The target is a CCA-adding enzyme C-terminal domain-containing protein from Cyanophyceae.

Target sequence: MQLPDESLTRLRHLDTRNQVIQSRLPQCQSPSQIVQLLQNEDLYTLILVGVQSARNVRKSIWNYITKLSKIQSPINGNDLKKMGYKPGPQFKQILDRLLAATLDGEITTRPTAEAFLAEKFPVN

Starting nanobody, numbered sequentially along the chain: QVQLVESGGGLVQPGRSLRLSCAASGYISDYGRVAWYRQAPGKQRELVASIYNTGYIYYADSVKGRFTISRDNGKNTVYLQMNSLKPEDTAVYYCNVGYDSYWGQGTQVTVSS

The predicted pose of the binder on its target:
């Protein structure tokens, strides 16, 4: 059976993502590592990989789809501006670190997020 | 502020099971991560299992399939069910809440003939 070239390209990409996800996902030790691995995958890819995977991988993908992908830091970009942080490459770095800490349960409330910022990224 | 007390350790033969408990004075559900660590003589403390407020669970490779972490929010207690115990599982087991914030005193598990 011979498939059209576009279909072959999509199947090869899916196969590549399937191999990466199945090998790397079991090595993740925290929710932020799972999000970093999966965050650029569309829903169809995640479902297709999940149905082809062992139970532990499928559970992690399902947790990502239903829980982790919906989590946001208590502090957003507008909050950072009000706090005196300057927009730029550091801004994204701070937001990424806030999200990772929130995913990993280090930040659970707005006050814990503010304490995290004061410690890790002091203004001035 | 949370106080943690581990229990359920002991001396057991290889292949047997133990269930460790960690009772907390505060709401464990308010913390984003709860974990069990262990430290064998002459070794560094190592992560055994963790459970996150998102429902994600991690197990170290050496215990996968044998150990199960769970929690009972009604009893404010975290459990570690340890099946098919091996001599290599001999260690002091510690309950941990909030990363470096709160630790129990530990409970000894010894697996020996």

All structures here are computed rather than measured, as is every verdict on whether a substitution helps binding, harms it or leaves it alone.

## Design 1: R33N

R33N, in the nanobody's CDR1, makes the design much less likely to bind, by the model. Arg33 only grazes the target's Asp104, yet with asparagine there the complex has no reliable predicted arrangement. The positive charge may complement the acidic aspartate, or the long side chain may support neighboring binder residues, but so faint a contact cannot settle the matter. Arg33 stays.

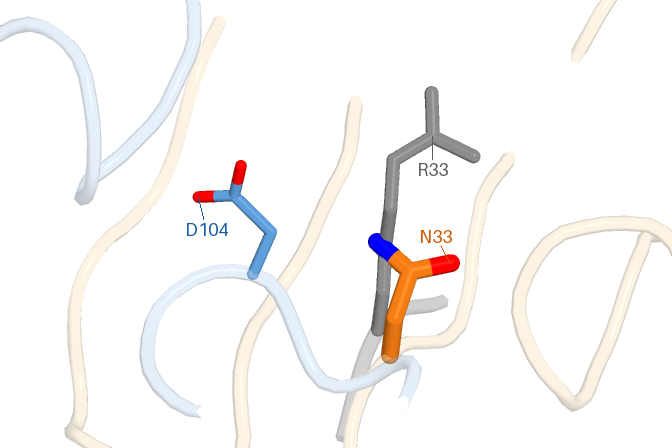
R33N is shown near the target's Asp104, with the old side chain in gray, the new one in orange and target residues in blue. Dashes in these pictures mark polar contacts in a single prediction; the text goes by what most predictions agree on, which may be fewer bonds.

## Design 2: Y58H

With Y58H in CDR2, the modelled likelihood of binding is about the same. Tyr58 rests against the target's Gln29, and histidine does likewise. Both offer a flat ring, which suggests that this contact needs neither the full size of tyrosine nor its hydroxyl. With nothing gained, the working design keeps Tyr58.

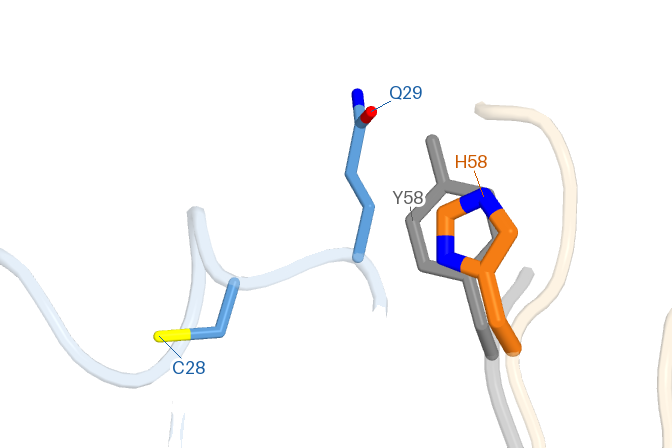
Y58H is shown with the target's Cys28 and Gln29.

## Design 3: D30S

The CDR1 substitution D30S leaves the predicted chance of binding essentially unchanged. The binder's Asp30 only brushes the target's Thr108, and serine is just as peripheral. Neither the negative charge nor the extra length seems to matter at this edge of the interface. Asp30 is retained.

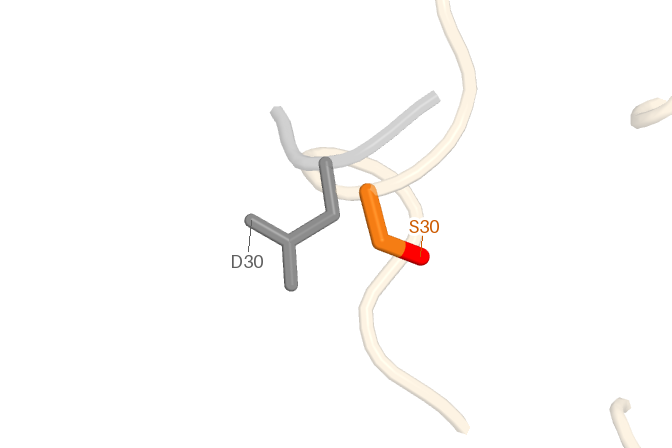
D30S is shown alone, as no target residue is close enough to be drawn.

## Design 4: Y99P

By the model, Y99P in CDR3 yields a design far less likely to bind. Tyr99 hydrogen-bonds to the backbone of the target's Asp104 and lies against Glu106, whereas the proline variant cannot be placed on the target with confidence. Proline has no aromatic ring, cannot donate a hydrogen bond and restricts the backbone. Lost contacts and a distorted loop are therefore both plausible causes. Tyr99 stays.

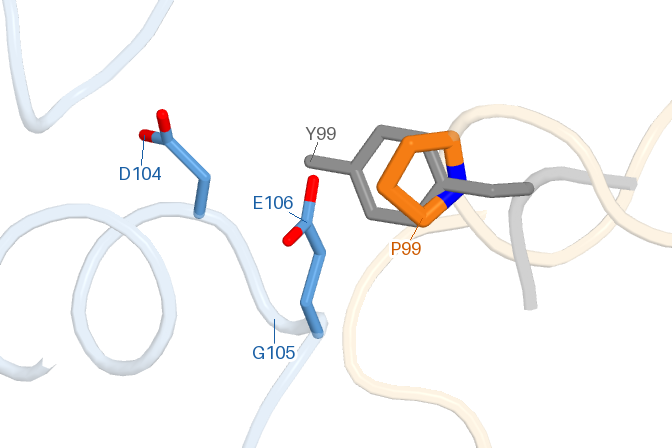
Y99P is shown with the target's Asp104, Gly105 and Glu106.

## Design 5: N53Y

N53Y, in CDR2, gives a design that the model finds more likely to bind. Asn53 hardly reaches the target, making only a glancing contact with Thr108. Tyrosine settles against Ile71 and Gly105, both in target loops, and forms a hydrogen bond with the backbone of Thr102 in a helix.

The chemistry suits the site: isoleucine offers a nonpolar surface, and glycine, having no side chain, lets a ring approach the main chain closely. The gain probably comes from turning a nearly idle position into one that supplies both packing and a polar bond. Tyr53 enters the working design.

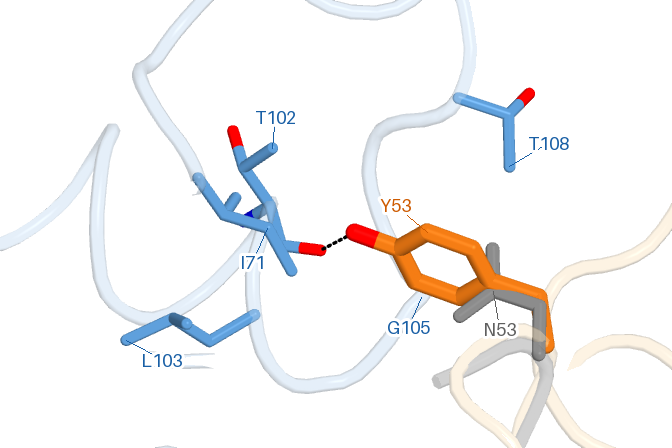
N53Y is shown with the target's Ile71, Thr102, Leu103, Gly105 and Thr108.

## Design 6: Y53I

Changing the same position again with Y53I makes binding much less likely in the model. The contacts of Tyr53 with the target's Ile71, Gly105 and Thr102 disappear, and isoleucine finds no lasting replacement. Hydrophobicity alone is evidently insufficient. Like the original asparagine, isoleucine is probably too short to span the gap, and its side chain cannot hydrogen-bond. Tyr53 remains.

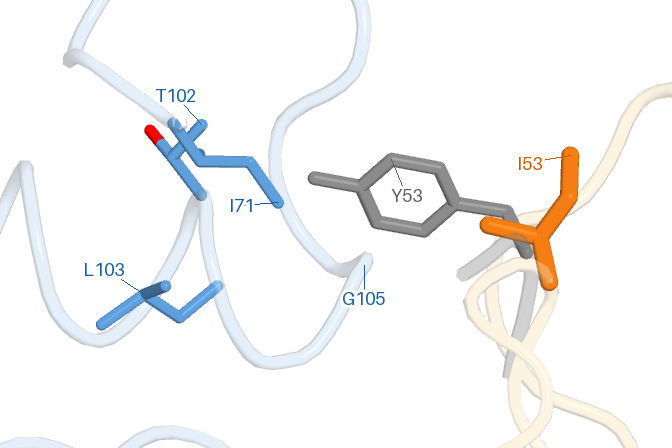
Y53I is shown with the target's Ile71, Thr102, Leu103 and Gly105.

## Design 7: Y56L

A design carrying Y56L in CDR2 is far less likely to bind, according to the model. Tyr56 covers the target's Ser30, Pro31 and Ile34, where a loop runs into a helix, and hydrogen-bonds to the backbone of Cys28. Leucine touches the same Ser30, Pro31 and Ile34 patch but makes no hydrogen bond. Touching the same residues is thus no guarantee of an equivalent fit, and the missing polar bond, the missing flat ring or both may be responsible. The working design keeps Tyr56.

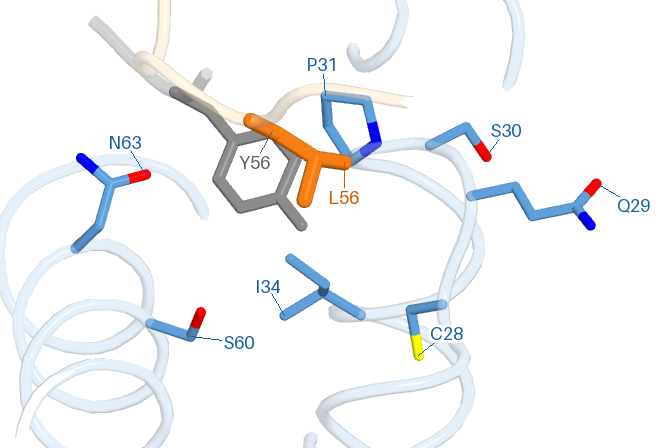
Y56L is shown with the target's Cys28, Gln29, Ser30, Pro31, Ile34, Ser60 and Asn63.

## Design 8: Y52M

Y52M, also in CDR2, sharply lowers the modelled likelihood of binding. Tyr52 sits against the target's Ser30, Pro31 and Asp104, bridging two stretches that are distant in sequence. With methionine, no dependable binding position emerges. Aromatic rings often stack well on proline, and a flexible methionine chain may be a poor stand-in for that rigid face. Tyr52 is kept.

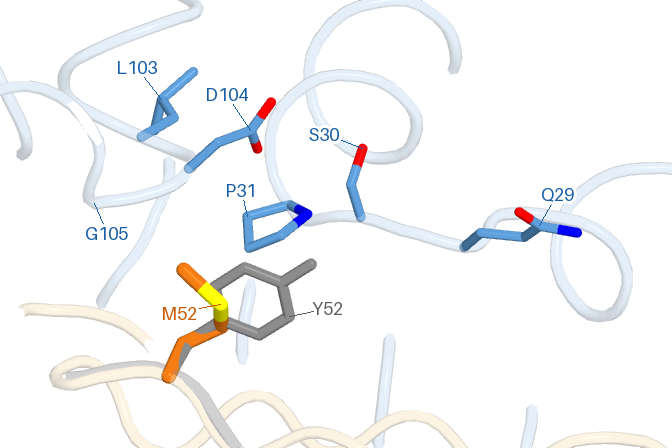
Y52M, laid onto the earlier design's pose, is shown with the target's Gln29, Ser30, Pro31, Leu103, Asp104 and Gly105.

## Design 9: T54V

The model rates the design with T54V, in CDR2, as less likely to bind. Thr54 leans on the target's Leu68, and valine keeps that contact while also reaching Pro31 and Ile71. The added nonpolar contacts look attractive, so they do not explain the decline. Valine has nearly the shape of threonine, with a methyl in place of the hydroxyl, and that hydroxyl may help organize the binder's loop or interact favorably with water. Thr54 stays.

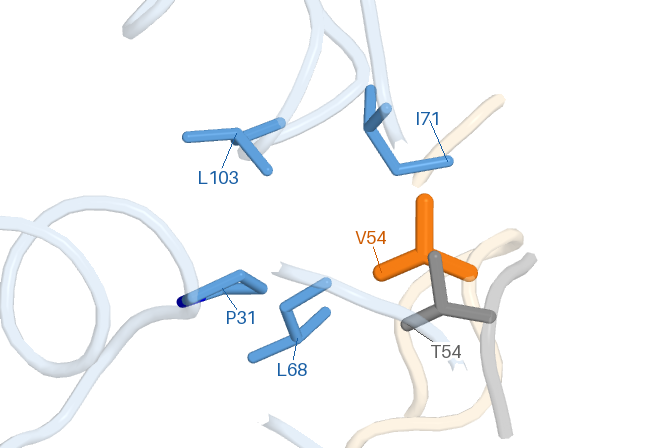
T54V is shown with the target's Pro31, Leu68, Ile71 and Leu103.

## Design 10: D100T

After D100T in CDR3, the nanobody is more likely to bind, by the model. Neither Asp100 nor its replacement holds a persistent contact with the target, so the contacts offer no explanation. The position does adjoin the binder's Tyr99, which meets the target's acidic Asp104 and Glu106. Removing a negative charge could ease repulsion, or threonine could favor a better loop shape, though both ideas are conjecture. Thr100 joins Tyr53 in the working design.

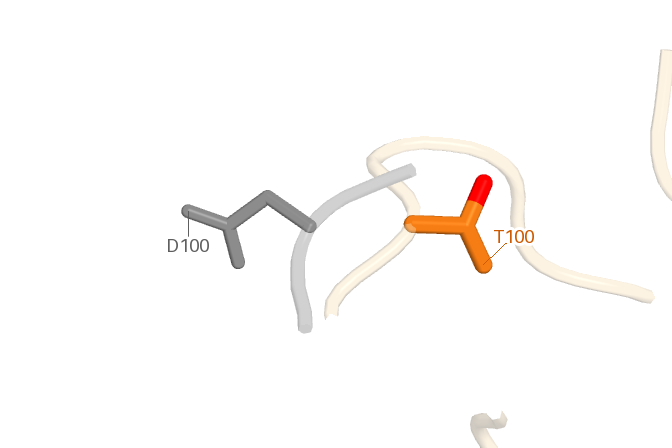
D100T is shown alone, with no target residue near enough to be drawn.

## Design 11: Y52A

Y52A leaves the design much less likely to bind in the prediction. In the working design, Tyr52 contacts the target's Ser30, Pro31 and Asp104 and now also shows a hydrogen bond to the backbone of Gln29. Alanine cuts the side chain to a methyl group, and the complex is no longer confidently placed. Together with the methionine result, this suggests that the position needs a broad ring to fill the space beside Pro31. Tyr52 again stays.

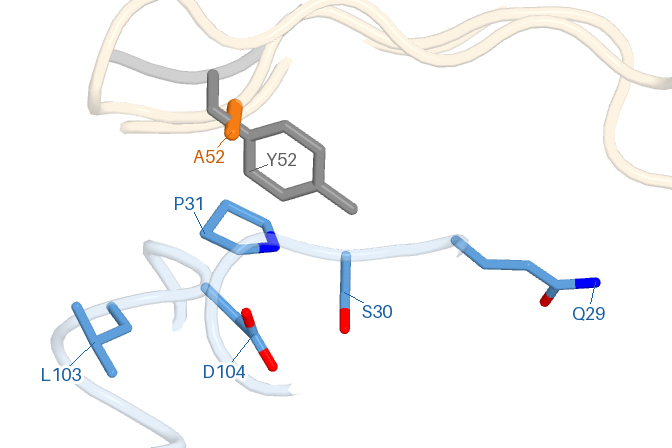
Y52A, laid onto the earlier design's pose, is shown with the target's Gln29, Ser30, Pro31, Leu103 and Asp104.

## Design 12: Y58H

Y58H, now made alongside Tyr53 and Thr100, is about as likely to bind as the working design, by the model. Histidine once more takes over the contact of Tyr58 with the target's Gln29. The same result in two backgrounds strengthens the inference that either ring serves here. Tyr58 is left in place.

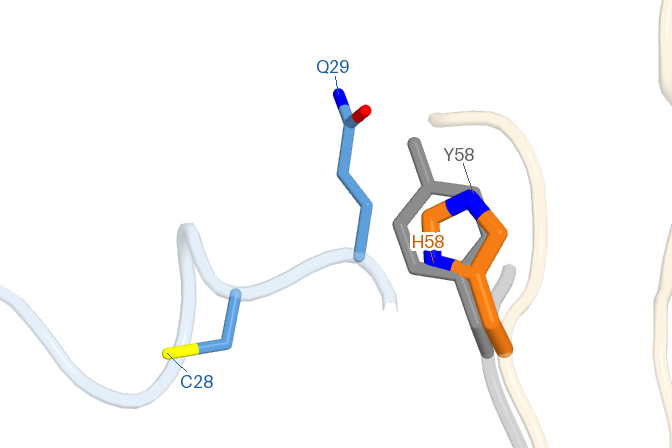
Y58H is shown beside the target's Cys28 and Gln29.

## Design 13: G32R

With G32R in CDR1, predicted binding becomes far less likely. Gly32 just skims the target's Gly105 and Thr108, and the arginine variant has no trustworthy modelled fit to the target. There may be no room for a long, charged side chain, or the loop may rely on backbone angles that glycine adopts easily. A position with little contact is not necessarily free to change. Gly32 is retained.

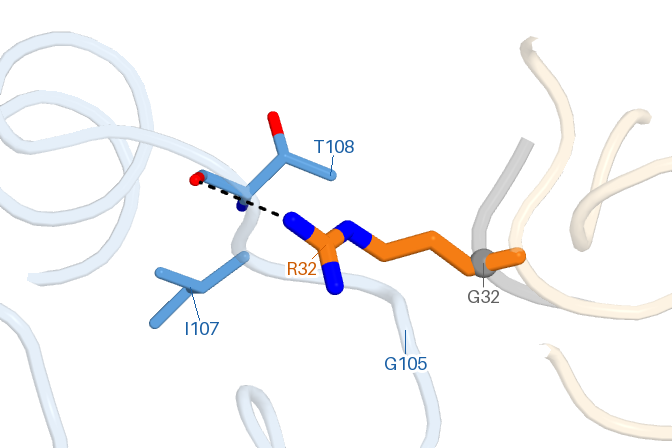
G32R is shown with the target's Gly105, Ile107 and Thr108.

## Design 14: Y56T

Y56T produces a design that is less likely to bind, by the model. Of the contacts made by Tyr56, threonine preserves the one with the target's Pro31 but loses Ser30, Ile34 and the backbone bond to Cys28. It forms a hydrogen bond with Asn63 instead. That bond may partly offset the lost packing, which would fit a milder decline than leucine caused, although the two were tried in different backgrounds. Tyr56 remains.

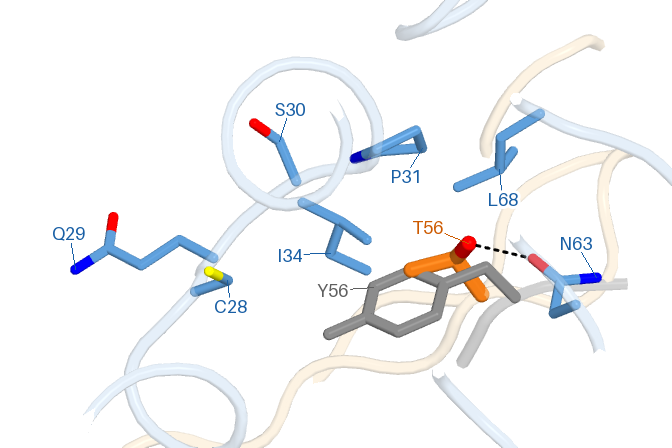
Y56T is shown with the target's Cys28, Gln29, Ser30, Pro31, Ile34, Asn63 and Leu68.

## Design 15: Y56W

The model judges the design with Y56W more likely to bind. Tryptophan keeps the packing of Tyr56 on the target's Ser30, Pro31 and Ile34 and extends it to Gln29, Ser60 and Asn63. The hydrogen bond to Cys28 gives way to one with Ser60, so the Cys28 bond itself is dispensable.

The variants at this position suggest a preference for a broad aromatic surface combined with a hydrogen-bonding group. Leucine offers neither, threonine only the polar group, and tyrosine and tryptophan both, with the larger indole ring covering more of the target. Trp56 is carried into the working design.

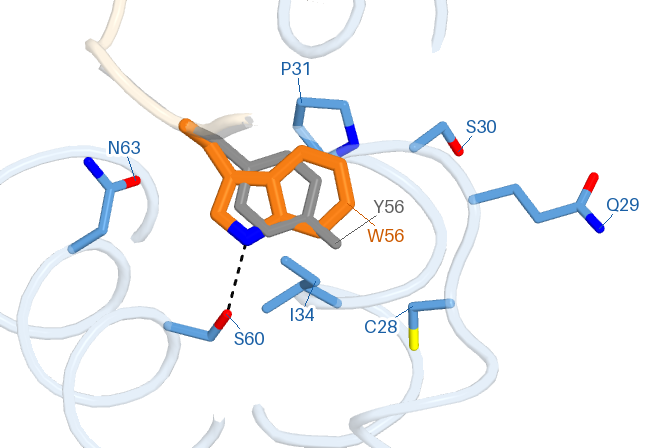
Y56W is shown with the target's Cys28, Gln29, Ser30, Pro31, Ile34, Ser60 and Asn63.

## Design 16: Y52F

Y52F makes no appreciable difference to the modelled likelihood of binding. Tyr52 here lies against the target's Pro31 and Asp104, and phenylalanine keeps those contacts while also touching Ser30. Since removing the hydroxyl is tolerated but methionine and alanine are not, the ring appears to be what matters. This agrees with the hydrogen bond from Tyr52 to Gln29 appearing in only some of the predicted structures. The working design keeps Tyr52.

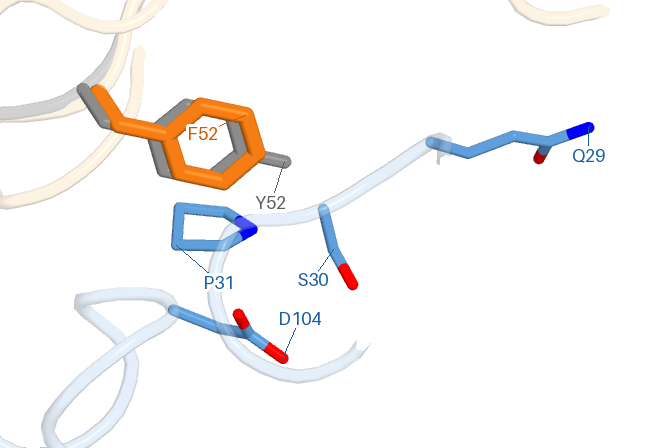
Y52F is shown with the target's Gln29, Ser30, Pro31 and Asp104.

## What the target wants from a binder

The best design overall carries N53Y+Y56W+D100T. By the model, it is much more likely to bind than the starting nanobody, and its interface is predicted with confidence.

Final sequence: QVQLVESGGGLVQPGRSLRLSCAASGYISDYGRVAWYRQAPGKQRELVASIYYTGWIYYADSVKGRFTISRDNGKNTVYLQMNSLKPEDTAVYYCNVGYTSYWGQGTQVTVSS

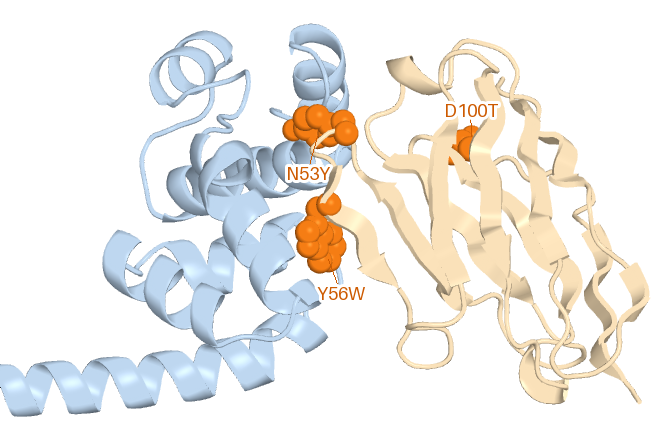
The whole final complex is shown with the target in pale blue, the binder in pale orange and the side chains that differ from the start as orange spheres.

The predictions favor an interface built mainly on aromatic residues in the binder's CDR2. Position 52 needs a ring, tyrosine or phenylalanine, against the target's Pro31 and Asp104. Position 53 does best with tyrosine, which reaches Ile71 and Gly105 and bonds to the backbone of Thr102. Position 56 does best with tryptophan, spanning the patch around Pro31 and hydrogen-bonding to Ser60. In CDR3, Tyr99 holds Asp104 and Glu106.

Around this core, the binder's Thr54 is preferred to valine, and in the final complex it packs against the target's Leu68 and bonds through its backbone to Asn63. Position 58 accepts tyrosine or histidine, position 30 accepts aspartate or serine, and position 100 favors threonine over aspartate despite lacking a stable contact. The framework residue Lys64 also bonds to the backbone of the target's Pro26, though its contribution is untested.

The predictions argue against nonaromatic replacements at binder positions 52, 53 and 56, proline at 99, arginine in place of Gly32 and asparagine in place of Arg33. Above all, they favor large, flat side chains that lie against the target, with a hydrogen-bonding group where a partner is within reach.